Antibody Fv mutants against large ribosomal subunit protein eL18

Target, large ribosomal subunit protein eL18: MSSKTNPRLNDLIAELKSTSRETDADVWQDIADRLEKPRRTHAEVNLGRIERYAREEETVVVPGKVLGSGALQKNVTVAAVDFSSSAETKIDQVGETVPLEHVLEENPDGANVRVIR

Starting Fv, with heavy (HC) and light (LC) chains each numbered sequentially: VH: EVQLVESGGGLVQPGRSLRLSCTASGFTFSNAWMSWVRQAPGKGLEWVAEIRNKANNYHTEYAESVKGRFTISRDDSKSIVYLQMNSLRTEDTALYYCTRGRISSKPSPVRIFNPMKVWGKGTTVTVSS VL: DIQMTQSPSSVSASVGDRVTITCRASQSIRKYFNWYQQKPGKAPKLLIYAASFLRSGVPSRFSGSGSGTDFTLTISSLQPEDFASYFCQQDYSTPYTFGGGTKVEME

Co-folded model of the target and the binder:
Amino acid sequence: MSSKTNPRLNDLIAELKSTSRETDADVWQDIADRLEKPRRTHAEVNLGRIERYAREEETVVVPGKVLGSGALQKNVTVAAVDFSSSAETKIDQVGETVPLEHVLEENPDGANVRVIR
Amino acid sequence: EVQLVESGGGLVQPGRSLRLSCTASGFTFSNAWMSWVRQAPGKGLEWVAEIRNKANNYHTEYAESVKGRFTISRDDSKSIVYLQMNSLRTEDTALYYCTRGRISSKPSPVRIFNPMKVWGKGTTVTVSS
Amino acid sequence: DIQMTQSPSSVSASVGDRVTITCRASQSIRKYFNWYQQKPGKAPKLLIYAASFLRSGVPSRFSGSGSGTDFTLTISSLQPEDFASYFCQQDYSTPYTFGGGTKVEME
Repeated sequence: MSSKTNPRLNDLIAELKSTSRETDADVWQDIADRLEKPRRTHAEVNLGRIERYAREEETVVVPGKVLGSGALQKNVTVAAVDFSSSAETKIDQVGETVPLEHVLEENPDGANVRVIR
Repeated sequence: EVQLVESGGGLVQPGRSLRLSCTASGFTFSNAWMSWVRQAPGKGLEWVAEIRNKANNYHTEYAESVKGRFTISRDDSKSIVYLQMNSLRTEDTALYYCTRGRISSKPSPVRIFNPMKVWGKGTTVTVSS
Repeated sequence: DIQMTQSPSSVSASVGDRVTITCRASQSIRKYFNWYQQKPGKAPKLLIYAASFLRSGVPSRFSGSGSGTDFTLTISSLQPEDFASYFCQQDYSTPYTFGGGTKVEME
């Protein structure tokens, strides 16, 4: 189904906007705006790109899907809308995969968050 | 390959002690939160204990049913989690699973998503007269 | 302690059936909620975490929903490999309590 009919994605977008207003963290509004765009414009990010740009102990947010090409050795929390099986497996060996909703619960002010697109 | 391998189960009499071990491989053990979960024969699952990582000061939590009798500990240099079980009762008879939760080097708030993503095959503890 | 009341305790079903399992928490746990599958003689396996997030490799016929106190696992079209026991669990606060389980068995 398109993102327009995806109730989870619509709820996530609303939650991102609400959290941005409550915490004054622009990062959540920026992610929400990107996810409101057509699905073809959503991020598709491989592990190699995460390894290159992420720093140890950061929370990496991907406004889209994480794919399994490349390697990841850094300890990071990776939050996304979706993960390929290979991406989840590789990340879970050194860090963790979480849904984007998780980060809003744990880190609503956006501190130590890096967006990778 | 991610693995958790439990050992140390056996048949013991009530009031005696037993120490379980869980050897971990294939992931960054020193950043992982680890737990024990048990399952009595033909019964459901019961969380027993949790030990967090060094960044969380090795914080431990226990189910009320085992508090004061069981001690969870870990050796990060060997990638081993232990469960010391003292004053065993017949109600402690179960298959004991080692589980791995989150991996994070950051200190974490009290309330955190912590699904048990990896399970061992378990080791059987039978407490019988 | 947060009690997790899971129902039904068992269900007899045929391949192709829609199966629904429910779990109720004794207090709000927001979305700190997981589903596990356990086949006979095997360790449990995580299916769904954060109430609705499917773990990679889990078939799309599985879905989870709910927030607060009421949660549902749905298998849209039961397959032979889905005959198993299913357990809900809250990870809102220790002790991380499990529901009593639901055995899905062949009719």

All structures and binding outcomes here are computational predictions, and none has been measured.

1. With HC R102K + LC S56T in place, the binder is predicted to underperform the starting Fv. In CDR-H3, Lys102 keeps the arginine's salt bridge to target Glu96. In CDR-L2, Thr56 still hydrogen-bonds to target Glu88 but loses the serine's backbone bond and packing there, and the neighboring LC Arg55 loses its salt bridge to the same glutamate. The looser hold on Glu88 may be the cause, although the mutations are not separated here. The starting Fv remains the working design.

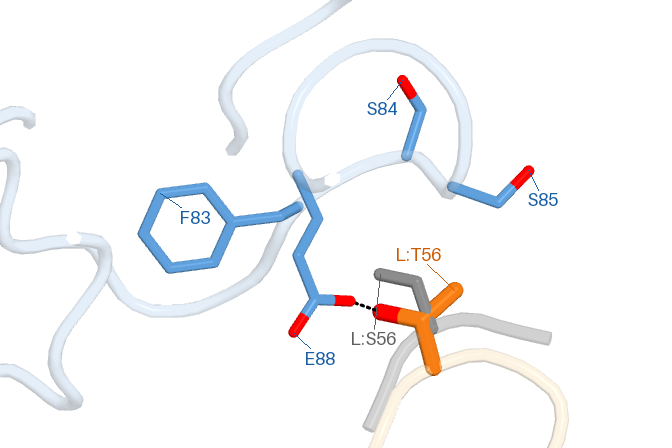
LC S56T beside target Phe83, Ser84, Ser85 and Glu88, with the old side chain gray, the new one orange and target residues blue. Dashes in these pictures mark polar contacts in a single prediction; the text goes by what most predictions agree on, which may be fewer bonds.

2. HC K117S + LC R55Y is predicted to be highly unfavorable for binding. In the working design, CDR-H3 Lys117 forms a salt bridge with target Asp92 and hydrogen-bonds to target Thr97, while LC Arg55 pairs with target Glu88. The mutant cannot be placed reliably on the target, plausibly because these acidic residues lose their positive partners. Neither mutation is kept.

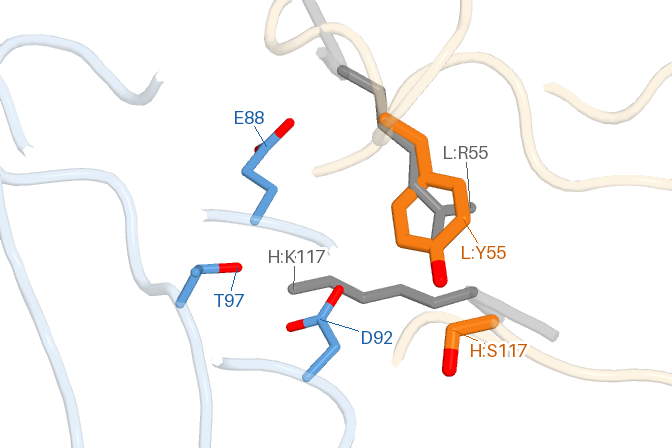
HC K117S + LC R55Y with target Glu88, Asp92 and Thr97.

3. The HC S105I mutant, modelled in complex with the target, seems to bind about as well as the working design. This CDR-H3 serine hydrogen-bonds to target Glu57 and Asn75, and isoleucine rests against the same loop residues instead. Packing may roughly make up for the lost polar bonds. Ser105 stays.

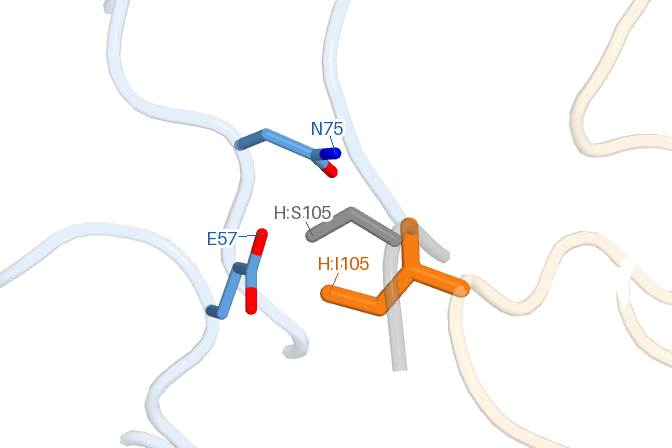
HC S105I with target Glu57 and Asn75.

4. Under LC R55N + LC S56H, the interface is expected to become weaker. LC Asn55 has no lasting contact to replace the arginine's salt bridge with target Glu88. LC His56 keeps the packing on target Ser85 and Glu88 and a hydrogen bond to the latter, but lacks the serine's backbone bond. HC Ser105 and Lys117 also lose some hydrogen bonding, and new packing on target His102 and Glu106 apparently does not compensate. The pair is dropped.

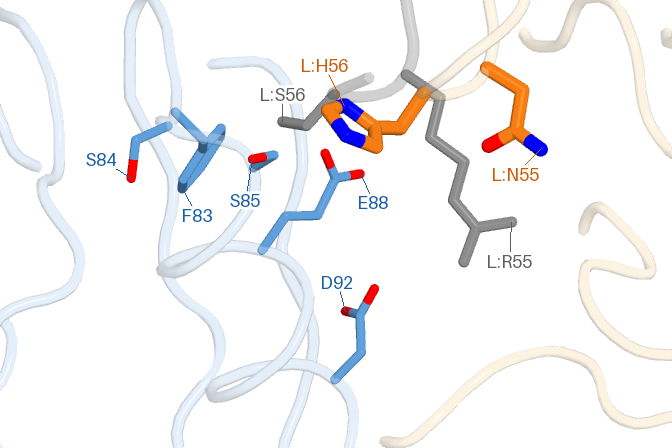
LC R55N + LC S56H near target Ser85, Glu88 and Asp92.

5. With HC F113N + LC R55L in place, the binder is predicted to fall short of the working design. In CDR-H3, Asn113 lies against target His102 as the phenylalanine does and adds a hydrogen bond to it. LC Leu55 only grazes target Glu88 and cannot pair with its charge. The missing salt bridge is a likely cost, even though HC Arg100 gains one to target Asp92, but losing the aromatic ring may also matter. The working design is unchanged.

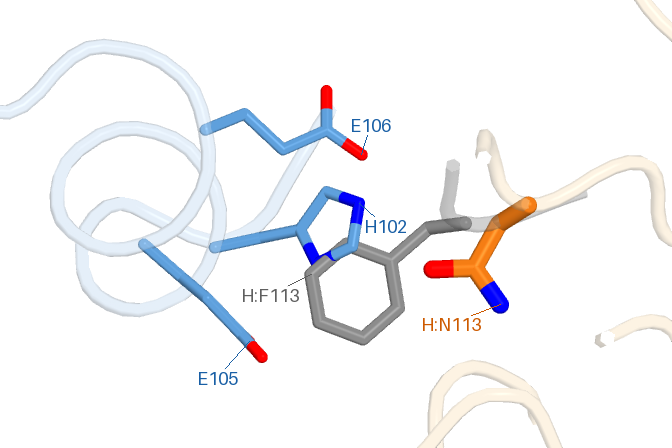
HC F113N with target His102, Glu105 and Glu106.

6. LC Y49M is computed to be highly favorable for binding. This framework position just before CDR-L2 packs against target Pro99 with either side chain. Elsewhere, HC Phe113 gains contact with target Glu106, while HC Arg100 loses its bond to the backbone of target Asp92 and HC Ser105 loses its backbone bond to target Asn75. Flexible methionine may fit against the proline better than a rigid ring, but the contacts do not explain so large a gain. This mutant becomes the working design.

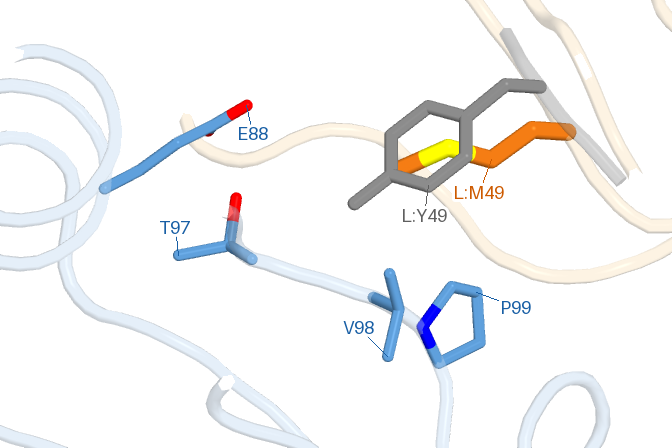
LC Y49M with target Glu88, Thr97, Val98 and Pro99.

7. Modelled with the target, the HC S105D + HC K117E mutant appears to be a much weaker binder. No dependable bound arrangement emerges, so its contacts are unknown. In the working design, HC Ser105 bonds to target Glu57 and HC Lys117 pairs with target Asp92. Each mutation would therefore set a carboxylate opposite another, making repulsion a reasonable explanation. Both are discarded.

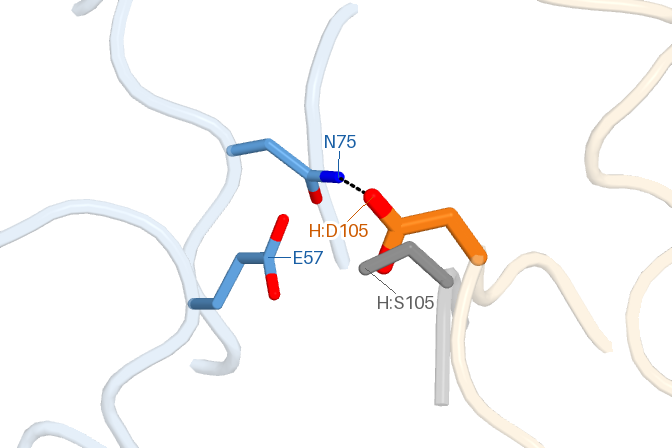
HC S105D with target Glu57 and Asn75.

8. Under HC F27Q, the predicted interface becomes neither clearly stronger nor weaker. In CDR-H1, Phe27 rests on target Gln93, whereas glutamine only brushes Gln93 and Val94. The adjacent HC Thr28 trades its backbone bond to target Gln93 for packing on Val94, so this patch seems able to adjust without the aromatic ring. The working design keeps Phe27.

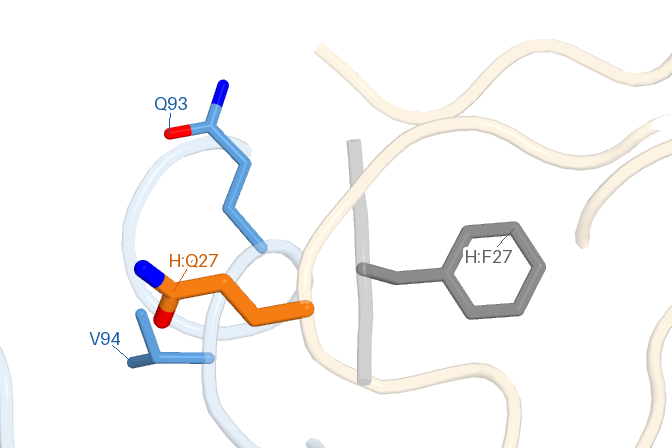
HC F27Q near target Gln93 and Val94, with the old binder overlaid on the new pose.

9. With LC S52W + LC R55Y in place, the binder is predicted to fall far behind the working design. In CDR-L2, Trp52 packs against target Arg8 and Glu101, which the serine hardly reaches. LC Tyr55 lies against target Glu88 and hydrogen-bonds to target Asp92, but the arginine's salt bridge is gone. The added contacts do not account for the drop, which may reflect the lost charge, poorly accommodated bulk or both. Neither mutation is carried forward.

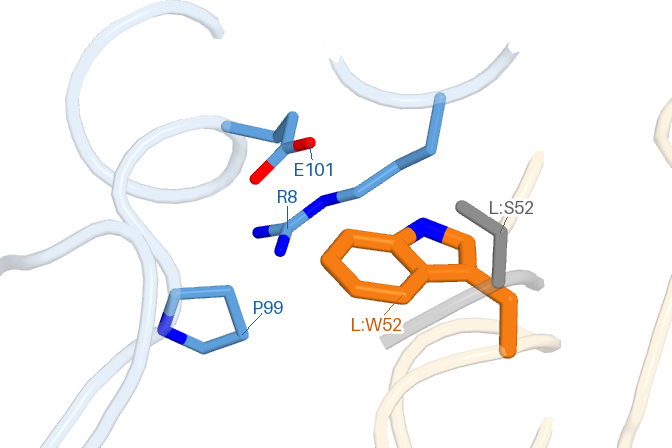
LC S52W with target Arg8, Pro99 and Glu101.

10. HC R102S + LC S56T is predicted to be very unfavorable for binding. In the working design, HC Arg102 now forms salt bridges with target Glu96 and Glu106, whereas serine offers only a hydrogen bond to Glu96. LC Thr56 this time preserves the serine's bonds to target Glu88. That points to the lost charge at HC position 102 as the likelier cause, though it is not tested alone. The pair is dropped.

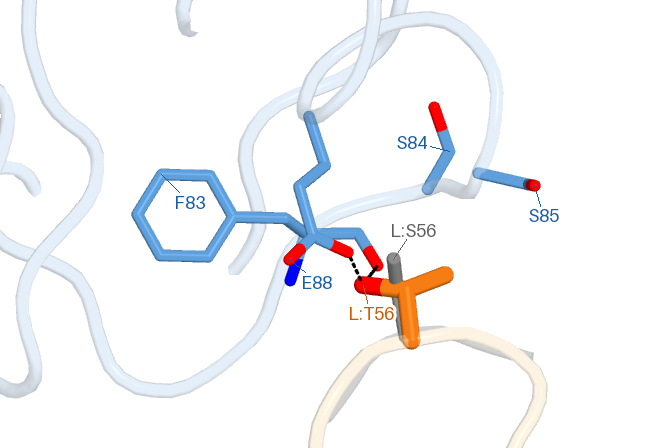
LC S56T with target Phe83, Ser84, Ser85 and Glu88.

11. The HC S105K + HC K106R mutant, modelled in the complex, is seemingly a stronger binder. HC Lys105 replaces the serine's side-chain bonds to target Glu57 and Asn75 with packing and a backbone bond to Asn75, and reaches target Glu56 for a salt bridge. HC Arg106 keeps the lysine's bond to the backbone of target Glu57 and adds one to target Thr59. Long basic side chains plausibly suit this acidic loop, but neither mutation can be credited alone. Both enter the working design.

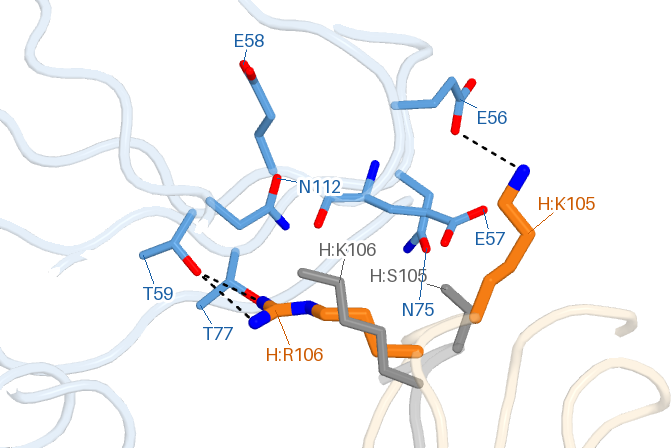
HC S105K + HC K106R near target Glu56, Glu57, Glu58, Thr59 and Asn75.

12. Under HC I103F + HC K105S, the interface is expected to stay about as strong. In CDR-H3, Ile103 lies along target Gln93 to Gly95, while phenylalanine covers Val94 to Glu96 and shifts its backbone bond from target Asn75 to Glu96. HC Ser105 gives up the salt bridge to target Glu56 and recovers its earlier hydrogen bonds, and HC Arg102 again pairs with target Glu106. These exchanges seem to cancel, and the working design is unchanged.

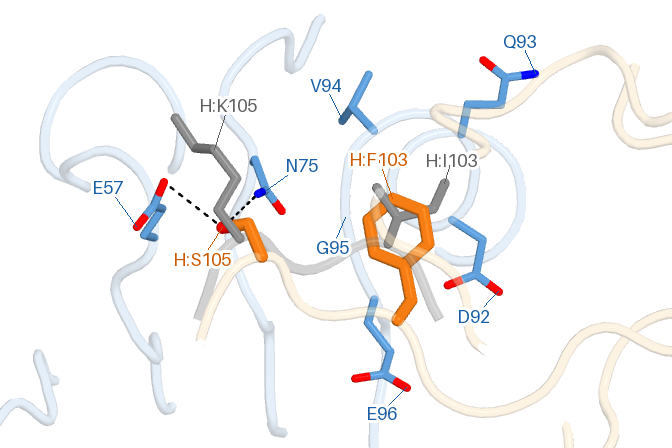
HC I103F + HC K105S near target Glu57, Asn75 and Asp92 to Glu96.

13. With HC K105S + HC I112P in place, the binder is predicted to outperform the working design. HC Ser105 again trades the salt bridge to target Glu56 for hydrogen bonds to Glu57 and Asn75. In CDR-H3, Ile112 has no persistent target contact, and proline only skims target Glu106. Nearby, HC Pro109 gains packing on that glutamate, HC Arg102 regains its salt bridge to it, and the HC Ile103 backbone bonds to target Glu96. Proline may help by stiffening the loop, although its effect is not isolated and similar contacts appear in mutant 12 without a gain. Both mutations are kept.

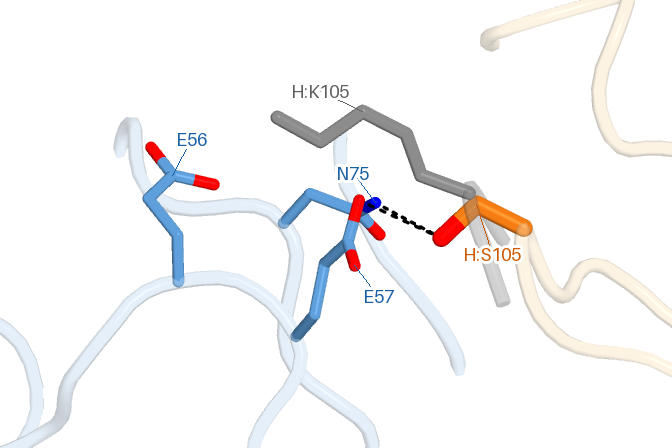
HC K105S with target Glu56, Glu57 and Asn75.

14. HC R102K is predicted to be roughly neutral for binding. Lysine keeps the arginine's salt bridge to target Glu106 but loses the one to Glu96. Hydrogen bonds from HC Arg106 to target Glu57 and from LC Gly57 to target Ser85 also disappear. A positive charge may be sufficient here, which casts suspicion on LC S56T in mutant 1, though the backgrounds differ. Arg102 stays.

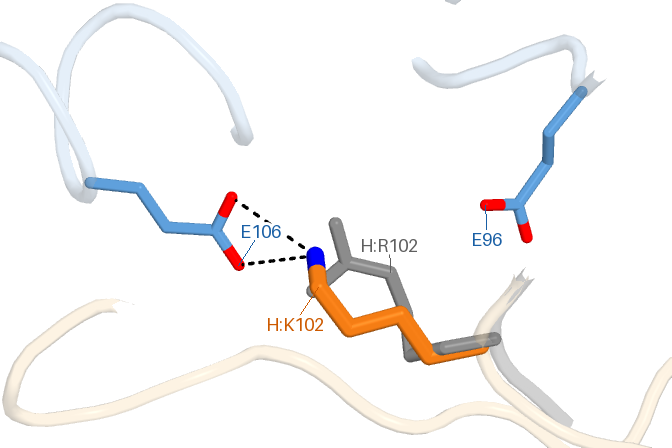
HC R102K with target Glu96 and Glu106.

The best design overall is mutant 13, which differs from the start by LC Y49M + HC K106R + HC I112P. Its interface is modelled with confidence, and it is predicted to bind far better than the starting Fv.

Final Fv: VH: EVQLVESGGGLVQPGRSLRLSCTASGFTFSNAWMSWVRQAPGKGLEWVAEIRNKANNYHTEYAESVKGRFTISRDDSKSIVYLQMNSLRTEDTALYYCTRGRISSRPSPVRPFNPMKVWGKGTTVTVSS VL: DIQMTQSPSSVSASVGDRVTITCRASQSIRKYFNWYQQKPGKAPKLLIMAASFLRSGVPSRFSGSGSGTDFTLTISSLQPEDFASYFCQQDYSTPYTFGGGTKVEME

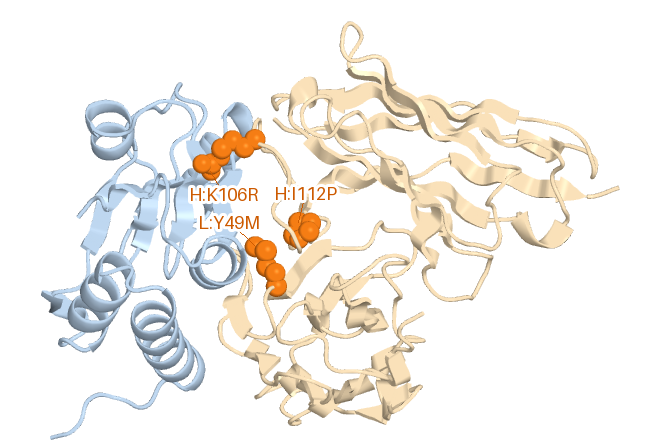
The final complex, with the target pale blue, the binder pale orange and side chains that differ from the start as orange spheres.

Against this target, the predictions favor basic side chains facing its acidic residues: HC Lys117 at target Asp92, LC Arg55 at target Glu88, and arginine or lysine at HC 102 near target Glu96 and Glu106. They also favor the small, polar LC Ser56 beside target Glu88, and HC Arg106 at target Glu57 and Thr59. Most of this evidence comes from paired mutations.

The clearest single preference is methionine over tyrosine at LC 49, against target Pro99, where the unmutated LC Phe53 also packs. The favored CDR-H3 has Phe113 against target His102, Glu105 and Glu106, preceded by a proline that may shape the loop. HC 105 accepts serine or isoleucine and is compatible with lysine, and HC 27 tolerates glutamine.

The predictions argue against acidic residues facing target Glu57 and Asp92, and against neutral replacements at HC 102, HC 117 or LC 55. Every mutant that removes one of these positive charges is predicted to bind more weakly, even when it adds packing or hydrogen bonds.